A binder to this site on Cmr5, a type III-B CRISPR-associated protein from Treponema, faces a mixed chemical problem. The largely helical surface puts isoleucines and alanines alongside aspartates, glutamines and lysines, so covering its nonpolar parts risks taking water away from groups that need polar partners. The binder here was a nanobody, mutated stepwise, with each variant compared against the baseline, meaning the best design up to that point. Every structure and binding effect below was computed rather than measured.

Target sequence: MNTSINKASRNKMLALIHLQKNKAKITDEQYIGILLDHAGVDSASKIENIKQFKSVIDALNKILIAQGKAPLGSSQNFTPQSQRFLNAVRAKANAVLGNHSKNRLQGYLNKMGKSCLEDCSMRELRRVMGFLSIIEKKY

Starting nanobody: EVQLVESGGGLVQPGRSLTLSCAASGFAVRPDLMGWYRQAPGKQRELVAAILGSATLYADSVKGRFTISRDNAKNSIYLQMNSLRPEDTALYYCAAQLYGSYGLYWGQGTQVTVSS

Predicted starting complex, target first:
Amino acid sequence: MNTSINKASRNKMLALIHLQKNKAKITDEQYIGILLDHAGVDSASKIENIKQFKSVIDALNKILIAQGKAPLGSSQNFTPQSQRFLNAVRAKANAVLGNHSKNRLQGYLNKMGKSCLEDCSMRELRRVMGFLSIIEKKY
Amino acid sequence: EVQLVESGGGLVQPGRSLTLSCAASGFAVRPDLMGWYRQAPGKQRELVAAILGSATLYADSVKGRFTISRDNAKNSIYLQMNSLRPEDTALYYCAAQLYGSYGLYWGQGTQVTVSS
Repeated sequence: MNTSINKASRNKMLALIHLQKNKAKITDEQYIGILLDHAGVDSASKIENIKQFKSVIDALNKILIAQGKAPLGSSQNFTPQSQRFLNAVRAKANAVLGNHSKNRLQGYLNKMGKSCLEDCSMRELRRVMGFLSIIEKKY
Repeated sequence: EVQLVESGGGLVQPGRSLTLSCAASGFAVRPDLMGWYRQAPGKQRELVAAILGSATLYADSVKGRFTISRDNAKNSIYLQMNSLRPEDTALYYCAAQLYGSYGLYWGQGTQVTVSS
């Protein structure tokens, strides 16, 4: 839990959060609410560990997507080919998620050390697609 | 199956109020972000309001007039629309975050028409 974040990684995540805030054009009050909700702090400078950083980054990316904007700092810039595959995985997940599949997908992602599909490499996305296919056959 | 069902749309005169409701069902885990979008004829769909935890977001054109709220027990969100104007005329959609992704799941929409 308290594995220290090196200074370079900390600075990168702080810079990302500030870029997200600016891109989302949220007020200081909304931003502080997000920090409190997701990290229990009233300033980004008080975030202590990577779990808190990732929770805040994830929340700000959800806001960006709601605004029709691209998320920042998700796993790498996708090529057009890998973006098409990500979209195919999203479509398959939507087709399979209708009843009981959501908790299983999130559990599978967590075992791979990922919080969302957008953080996955192509190899990881292929594994998710295979997992979704197994779920589909069972139901 | 995952479903979002909007209600409360209709024809109203300028200056009047409406409340839109959206009931979510079939989600194994409650969506984190939910929101309202609208699309007028010939325009792109735009965000009207969203709620994520304690954070609420509003389009500039509706701030002070519209209020989003959420009832977690009923797995529902609401949009209170006050001081309606003709330019608020649109098809209003509910949206909820997909699990395992930042993507959004959409309802079918409810029509709001503001006219004399």

Numbering runs sequentially along each chain and follows no antibody scheme.

The first variant, Y99E with Y102V in CDR3, was disfavored by the calculation. The binder's Tyr102 had hydrogen-bonded to the target's Asp58 and lain against a broad patch including Asn61, Lys62, Ile65 and Pro71, whereas valine only grazed Ile65. Position 99 made marginal contact either way, and the binder shifted. Losing the ring and its hydroxyl was the likeliest cost, though the mutations were not separated.

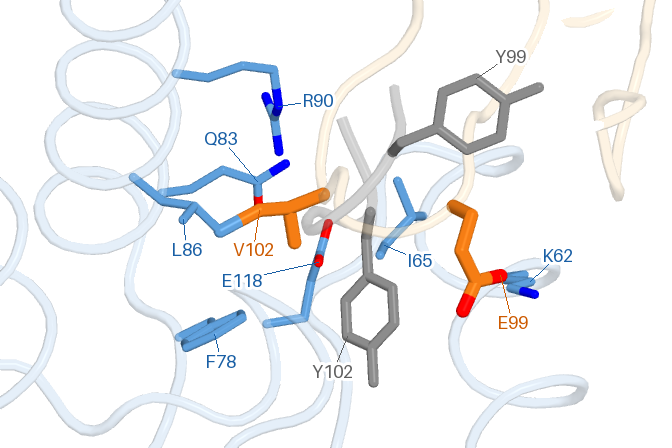
Y99E and Y102V with target Lys62, Ile65 and Glu118, showing old side chains in gray, new ones in orange and target residues in blue. In every panel, a dashed line is a polar contact in that particular model; a bond that most other predictions lack is treated as absent in the text.

In CDR2, S54K with T56S was strongly disfavored. The binder's Ser54 had held the target's Asp37 through both backbone and side chain, and lysine kept only the backbone hydrogen bond, forming no salt bridge despite its complementary charge. Ser56 preserved the backbone bond to the target's Gln30. This suggested that a short, well-placed hydroxyl suited the carboxylate better than a long, flexible cation.

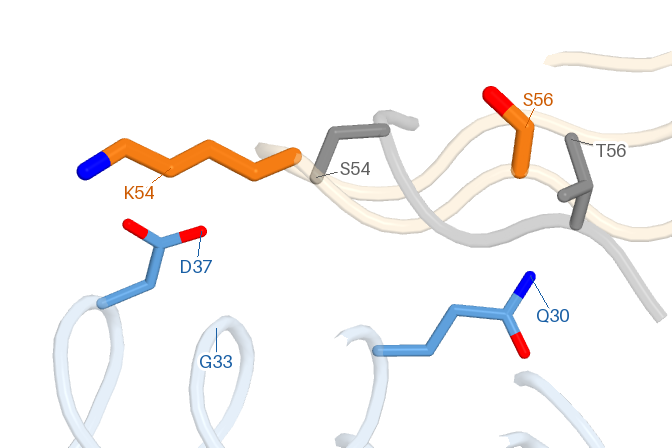
S54K and T56S with target Gln30, Gly33 and Asp37.

Pairing L33D in CDR1 with T56L in CDR2 was heavily disfavored too. The variant could not be placed reliably, so its contacts were unknown. In the baseline, the binder's Leu33 rested against the target's Lys62 and Ala66. Burying a carboxylate there could be expensive, although the leucine at 56 may have shared the blame.

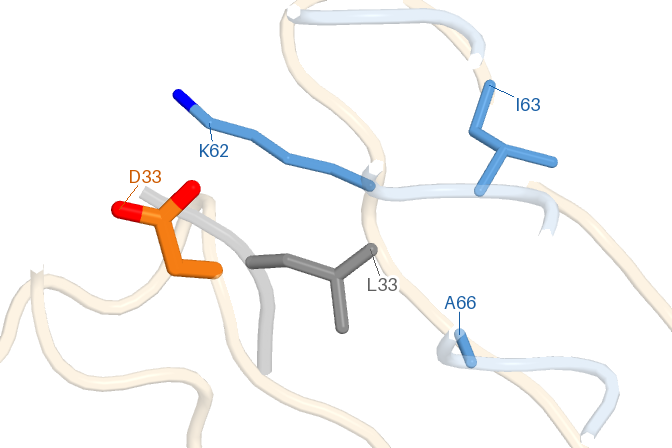
L33D laid onto the earlier design's pose, with target Lys62, Ile63 and Ala66.

The calculation was indifferent to L98G with Y105S in CDR3. The binder's Leu98 had only brushed the target's Asn94, glycine brushed Lys62 instead, and position 105 had no lasting partner as either residue. The pose moved and shed some contacts elsewhere, but neither large side chain appeared essential. The starting design remained the baseline.

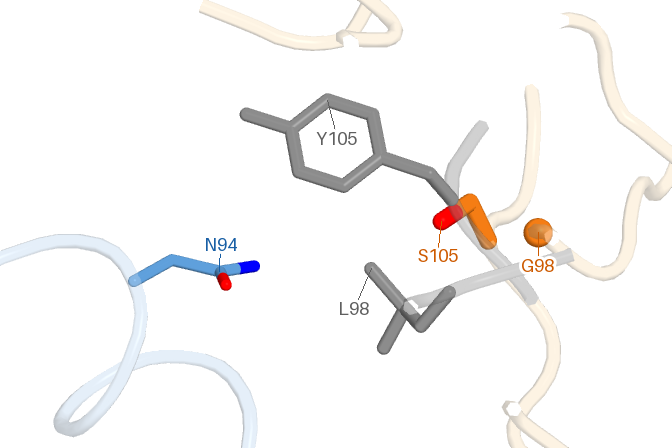
L98G and Y105S with target Asn94.

G103H with L104Y, also in CDR3, was disfavored. Neither larger residue gained a real hold: His103 skimmed the target's Gly113, and Tyr104 stayed as loosely placed by the target's Ile65 and Ala66 as leucine had been. Meanwhile the binder moved, and its Leu33 came away from the target's Ala66, among other changes. The rings may have disturbed the fit without adding useful packing.

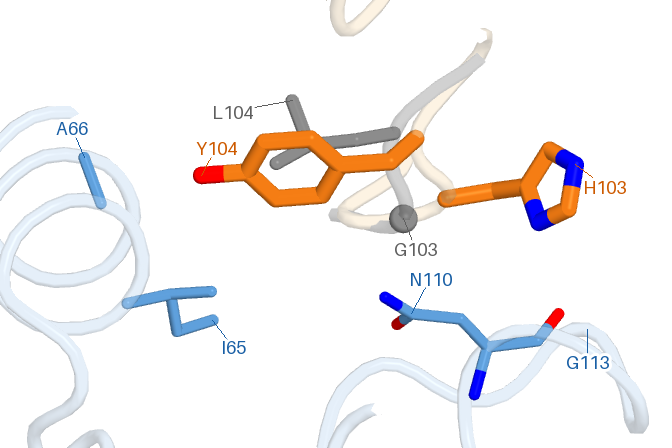
G103H and L104Y with target Ile65, Ala66 and Gly113, the old binder laid onto the new pose.

The CDR2 pair T56N and L57F came out neutral and was not kept. Position 56 retained its hydrogen bond to the target's Gln30, as a backbone contact can. Phe57 reached the target's Ile26 and Gln30 as well as Ile63, leucine's partner. However, the pose shifted and CDR1 and CDR3 contacts were lost, possibly offsetting the wider coverage.

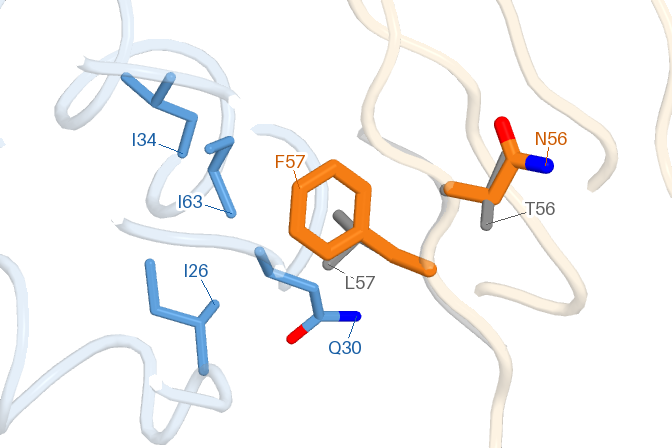
T56N and L57F with target Ile26, Gln30 and Ile63, the old binder laid onto the new pose.

G100N with G103R in CDR3 was favored by the calculation. The new side chains explained little: Asn100 lost glycine's backbone bond to the target's Leu117 and made only glancing contacts, while Arg103 just reached the target's Ser115. But the binder resettled, with its Gln97 and the backbone of its Leu98 now hydrogen-bonding to the target's Lys62, and its Leu33 meeting the target's Ile63. Replacing flexible glycines may have encouraged a loop shape better matched to that helix. Both mutations entered the baseline.

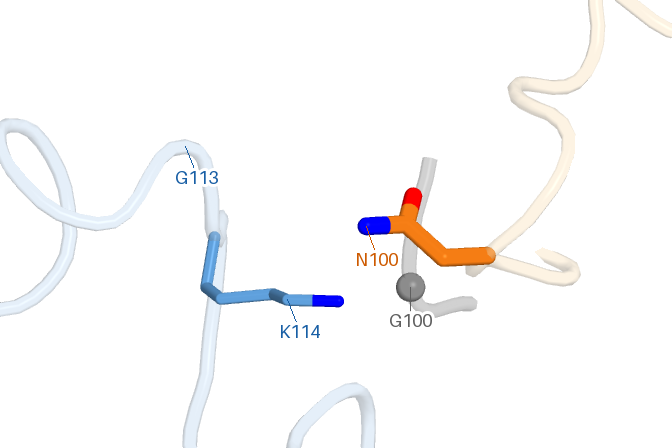
G100N with target Gly113 and Lys114, the old binder laid onto the new pose.

Against that baseline, S101Y with Y102E was disfavored. In effect, the CDR3 tyrosine moved back one place. Tyr101 took over packing against the target's Asn61, Lys62 and Ile65, but did not reproduce the hydrogen bonds to Asp58 and Asn61, and the binder's Glu102 hardly engaged. Backbone bonds from positions 98 and 99 to the target's Lys62 also disappeared. A nearby ring was apparently no substitute, and an acid near the target's Asp58 may have added repulsion.

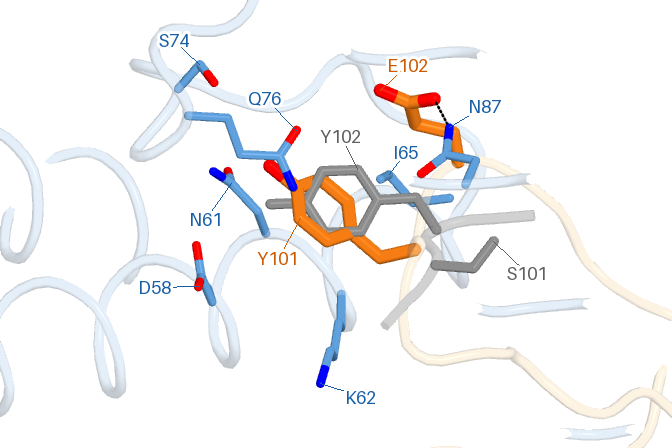
S101Y and Y102E with target Asp58, Asn61, Lys62 and Ile65, the old binder laid onto the new pose.

Y99Q with R103E in CDR3 made no appreciable difference. Gln99 kept the backbone hydrogen bond to the target's Lys62, and Glu103 formed a salt bridge with the target's Arg90 in a shifted pose. An exposed ion pair often repays little more than its desolvation cost, which may be why the baseline stood.

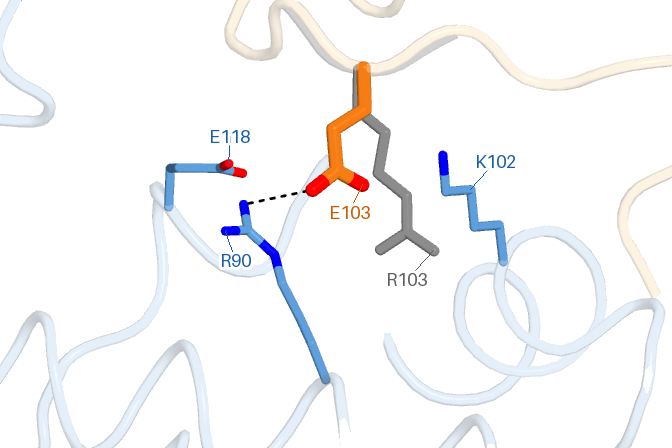
R103E with target Arg90, Lys102 and Glu118, the old binder laid onto the new pose.

Combining Q97I and Y99K in CDR3 was favored, and both were carried forward. Gln97 had hydrogen-bonded to the backbone of the target's Lys62. Isoleucine gave up that bond but lay against both Lys62 and Ile65, and the binder's Leu104 closed onto the same target isoleucine. Lys99 made only light contact with the target's Lys62 in this model, where tyrosine had made a backbone bond. Better nonpolar packing was the plausible gain, although neither mutation was tested alone.

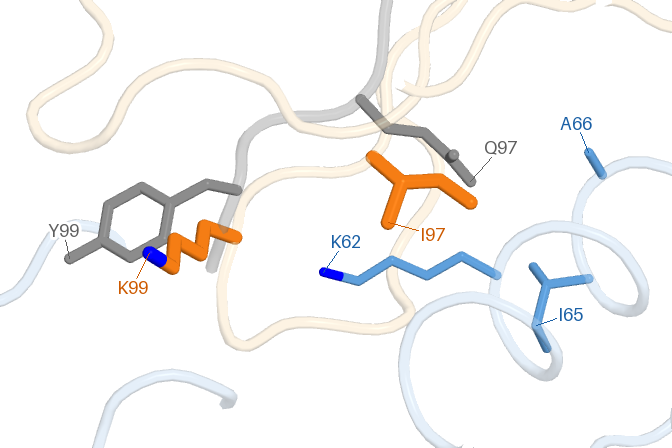
Q97I and Y99K with target Lys62, Ile65 and Ala66.

D32T in CDR1 was neither favored nor disfavored. The binder's Asp32 had formed a salt bridge with the target's Lys62 while sitting close to the target's like-charged Asp58. Threonine made no persistent contact, so an attraction and a repulsion vanished together and may have roughly cancelled. The aspartate stayed.

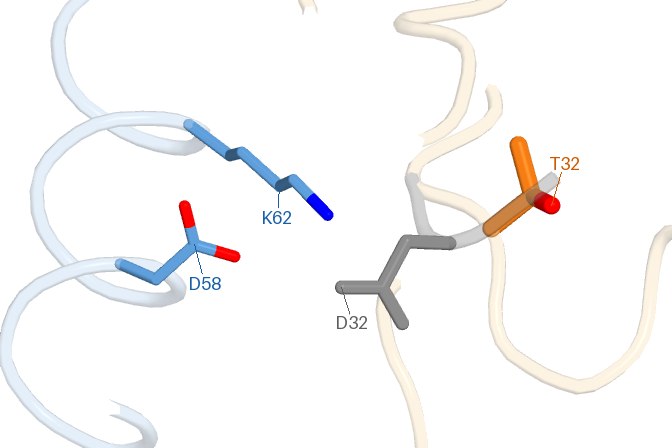
D32T with target Asp58 and Lys62.

A28T in CDR1 with R103Y in CDR3 finished about level with the baseline and was dropped. Position 28 had little or no contact before or after. Arg103, which by now lay against the target's Glu118, gave way to a tyrosine lying against the target's Gln83 and Leu86, seemingly an even trade at the rim of the interface.

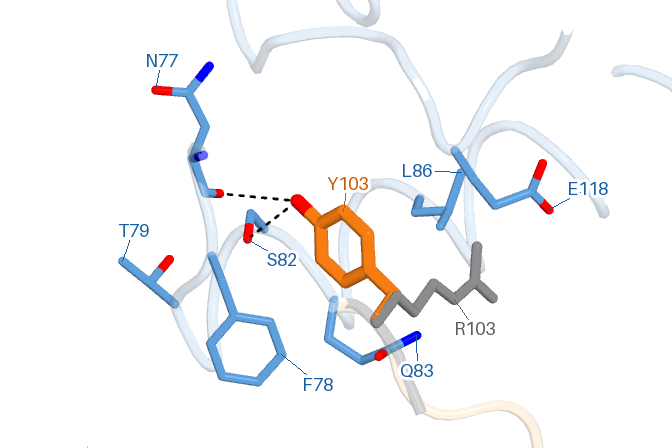
R103Y with target Gln83, Leu86 and Glu118, the old binder laid onto the new pose.

L33P in CDR1 with N100K in CDR3 was strongly disfavored by the calculation, and no dependable binding geometry emerged. The binder's Leu33 had covered the target's Lys62, Ile63 and Ala66. Proline would shorten that reach, remove a backbone NH and constrain the chain. Both variants that replaced this leucine fared badly, pointing to its importance, though each carried a second mutation.

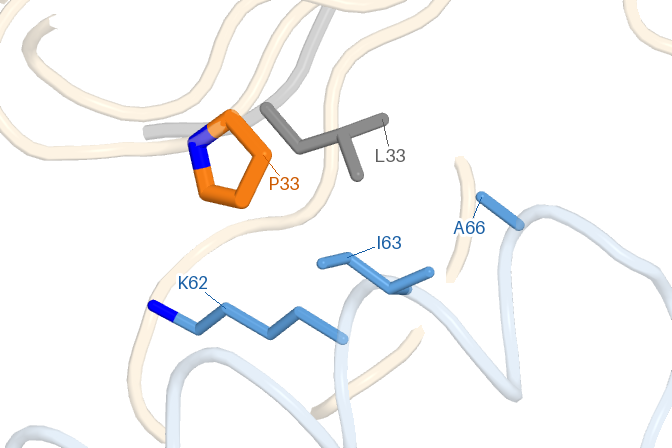
L33P with target Lys62, Ile63 and Ala66.

For N100Y with R103H in CDR3, the result was essentially unchanged. Tyr100 settled against the target's Asp119, Cys120 and Ser121, where asparagine had made little contact, while His103 lost arginine's packing against the target's Glu118. Gain and loss may have balanced, or these outlying contacts may have counted for little. Neither mutation was retained.

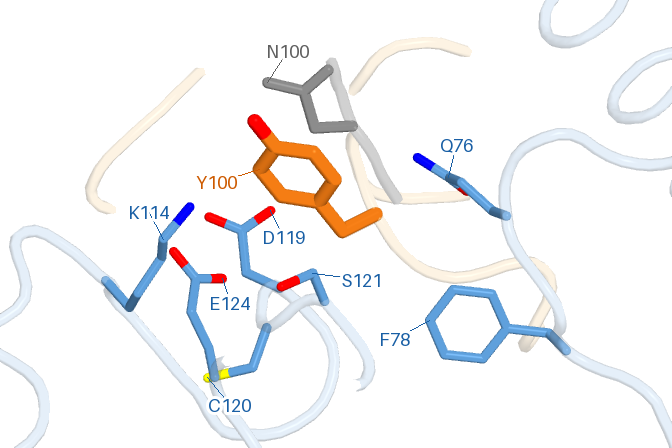
N100Y with target Asp119, Cys120 and Ser121.

A55V in CDR2 was favored and joined the baseline. Alanine had contacted only the target's Ile34, whereas valine also reached Gln30 and Gly33. As a lone mutation, it could take the credit. Glycine leaves a shallow hollow on a helix surface, and the extra methyl groups probably filled it without displacing the neighboring hydrogen bonds.

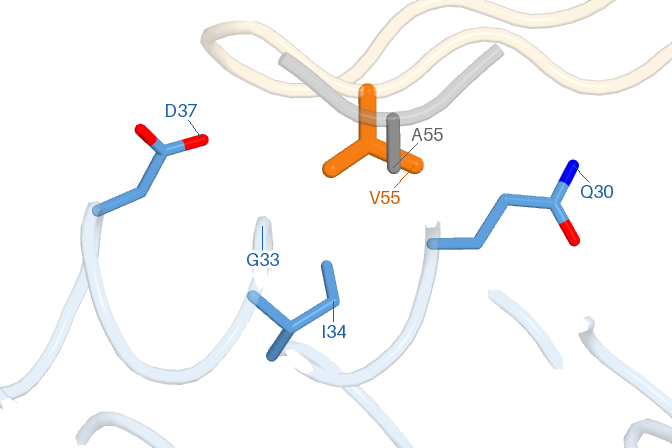
A55V with target Gln30, Gly33, Ile34 and Asp37.

F27H in CDR1 was a draw and was not adopted. Neither ring had a stable contact with the target. A backbone bond from the binder's Lys99 to the target's Lys62, present in this baseline, was lost without evident penalty.

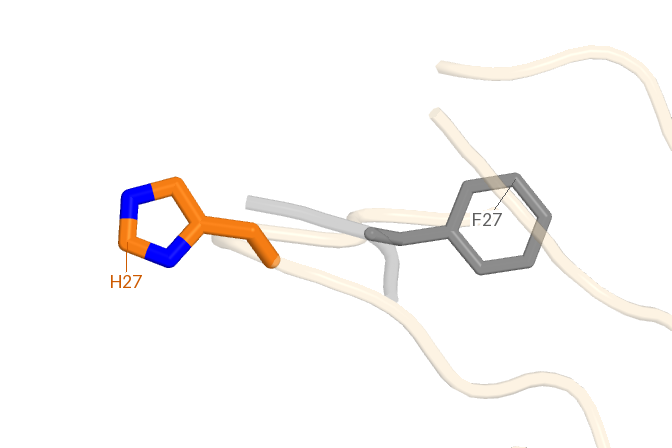
F27H, with the old binder laid onto the new pose and no target residue near enough to draw.

The CDR2 mutations S54A and L57N were disfavored by a wide margin. Ala54 lost both the side-chain and backbone hydrogen bonds to the target's Asp37. Asn57 exchanged leucine's packing against the target's Ile63 for a hydrogen bond to Gln67. Either could have hurt, but the result echoed the S54K variant, which also lacked the serine hydroxyl.

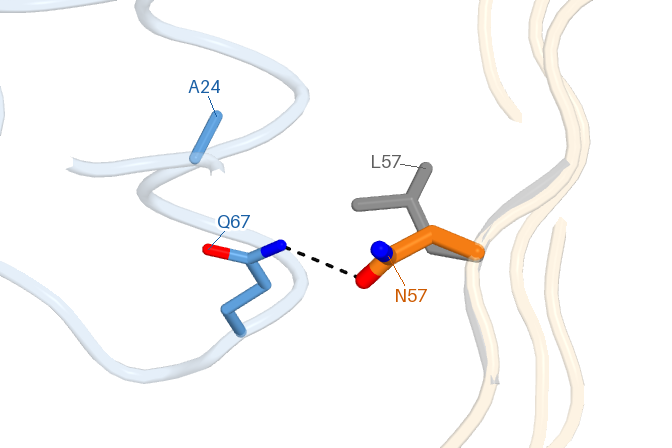
L57N with target Ala24 and Gln67, the old binder laid onto the new pose.

The best design overall carried A55V, Q97I, Y99K, G100N and G103R. The calculation strongly favored it over the start, and its interface was predicted with confidence.

Final nanobody: EVQLVESGGGLVQPGRSLTLSCAASGFAVRPDLMGWYRQAPGKQRELVAAILGSVTLYADSVKGRFTISRDNAKNSIYLQMNSLRPEDTALYYCAAILKNSYRLYWGQGTQVTVSS

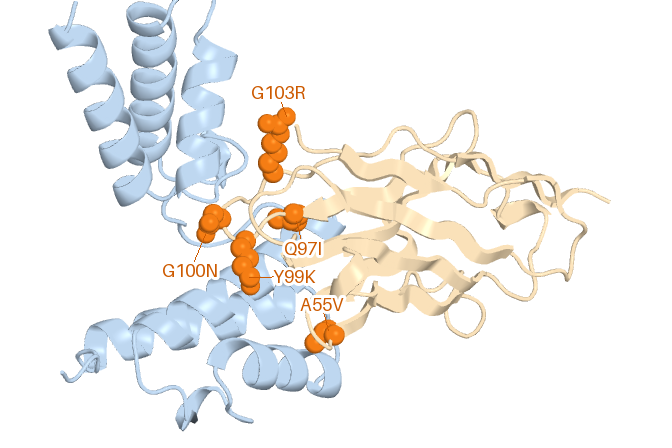
The whole final complex, with the target pale blue, the binder pale orange and side chains that differ from the start as orange spheres.

Taken together, the predictions favored nonpolar cover for the target's helix from Asp58 to Gln67, supplied by the binder's Leu33, Leu52, Leu57, Ile97 and Leu104, with framework Tyr37 and Leu47 alongside. They favored a tyrosine at binder position 102, able to pack while hydrogen-bonding to the target's Asp58 and Asn61, and a CDR3 backbone placed to engage the target's Lys62. In CDR2, the preference was for a small hydroxyl at 54 facing the target's Asp37, and a compact branched hydrophobe at 55 over the target's Gly33 and Ile34.

Binder positions 99, 100 and 103 accepted varied chemistry, although the paired replacement of the glycines at 100 and 103 helped, and further rim contacts brought no clear predicted gain. The changes to avoid, inferred from paired mutations, were an acid or proline at 33, loss of the hydroxyl at 54, a polar residue at 57, and a small or acidic replacement for Tyr102.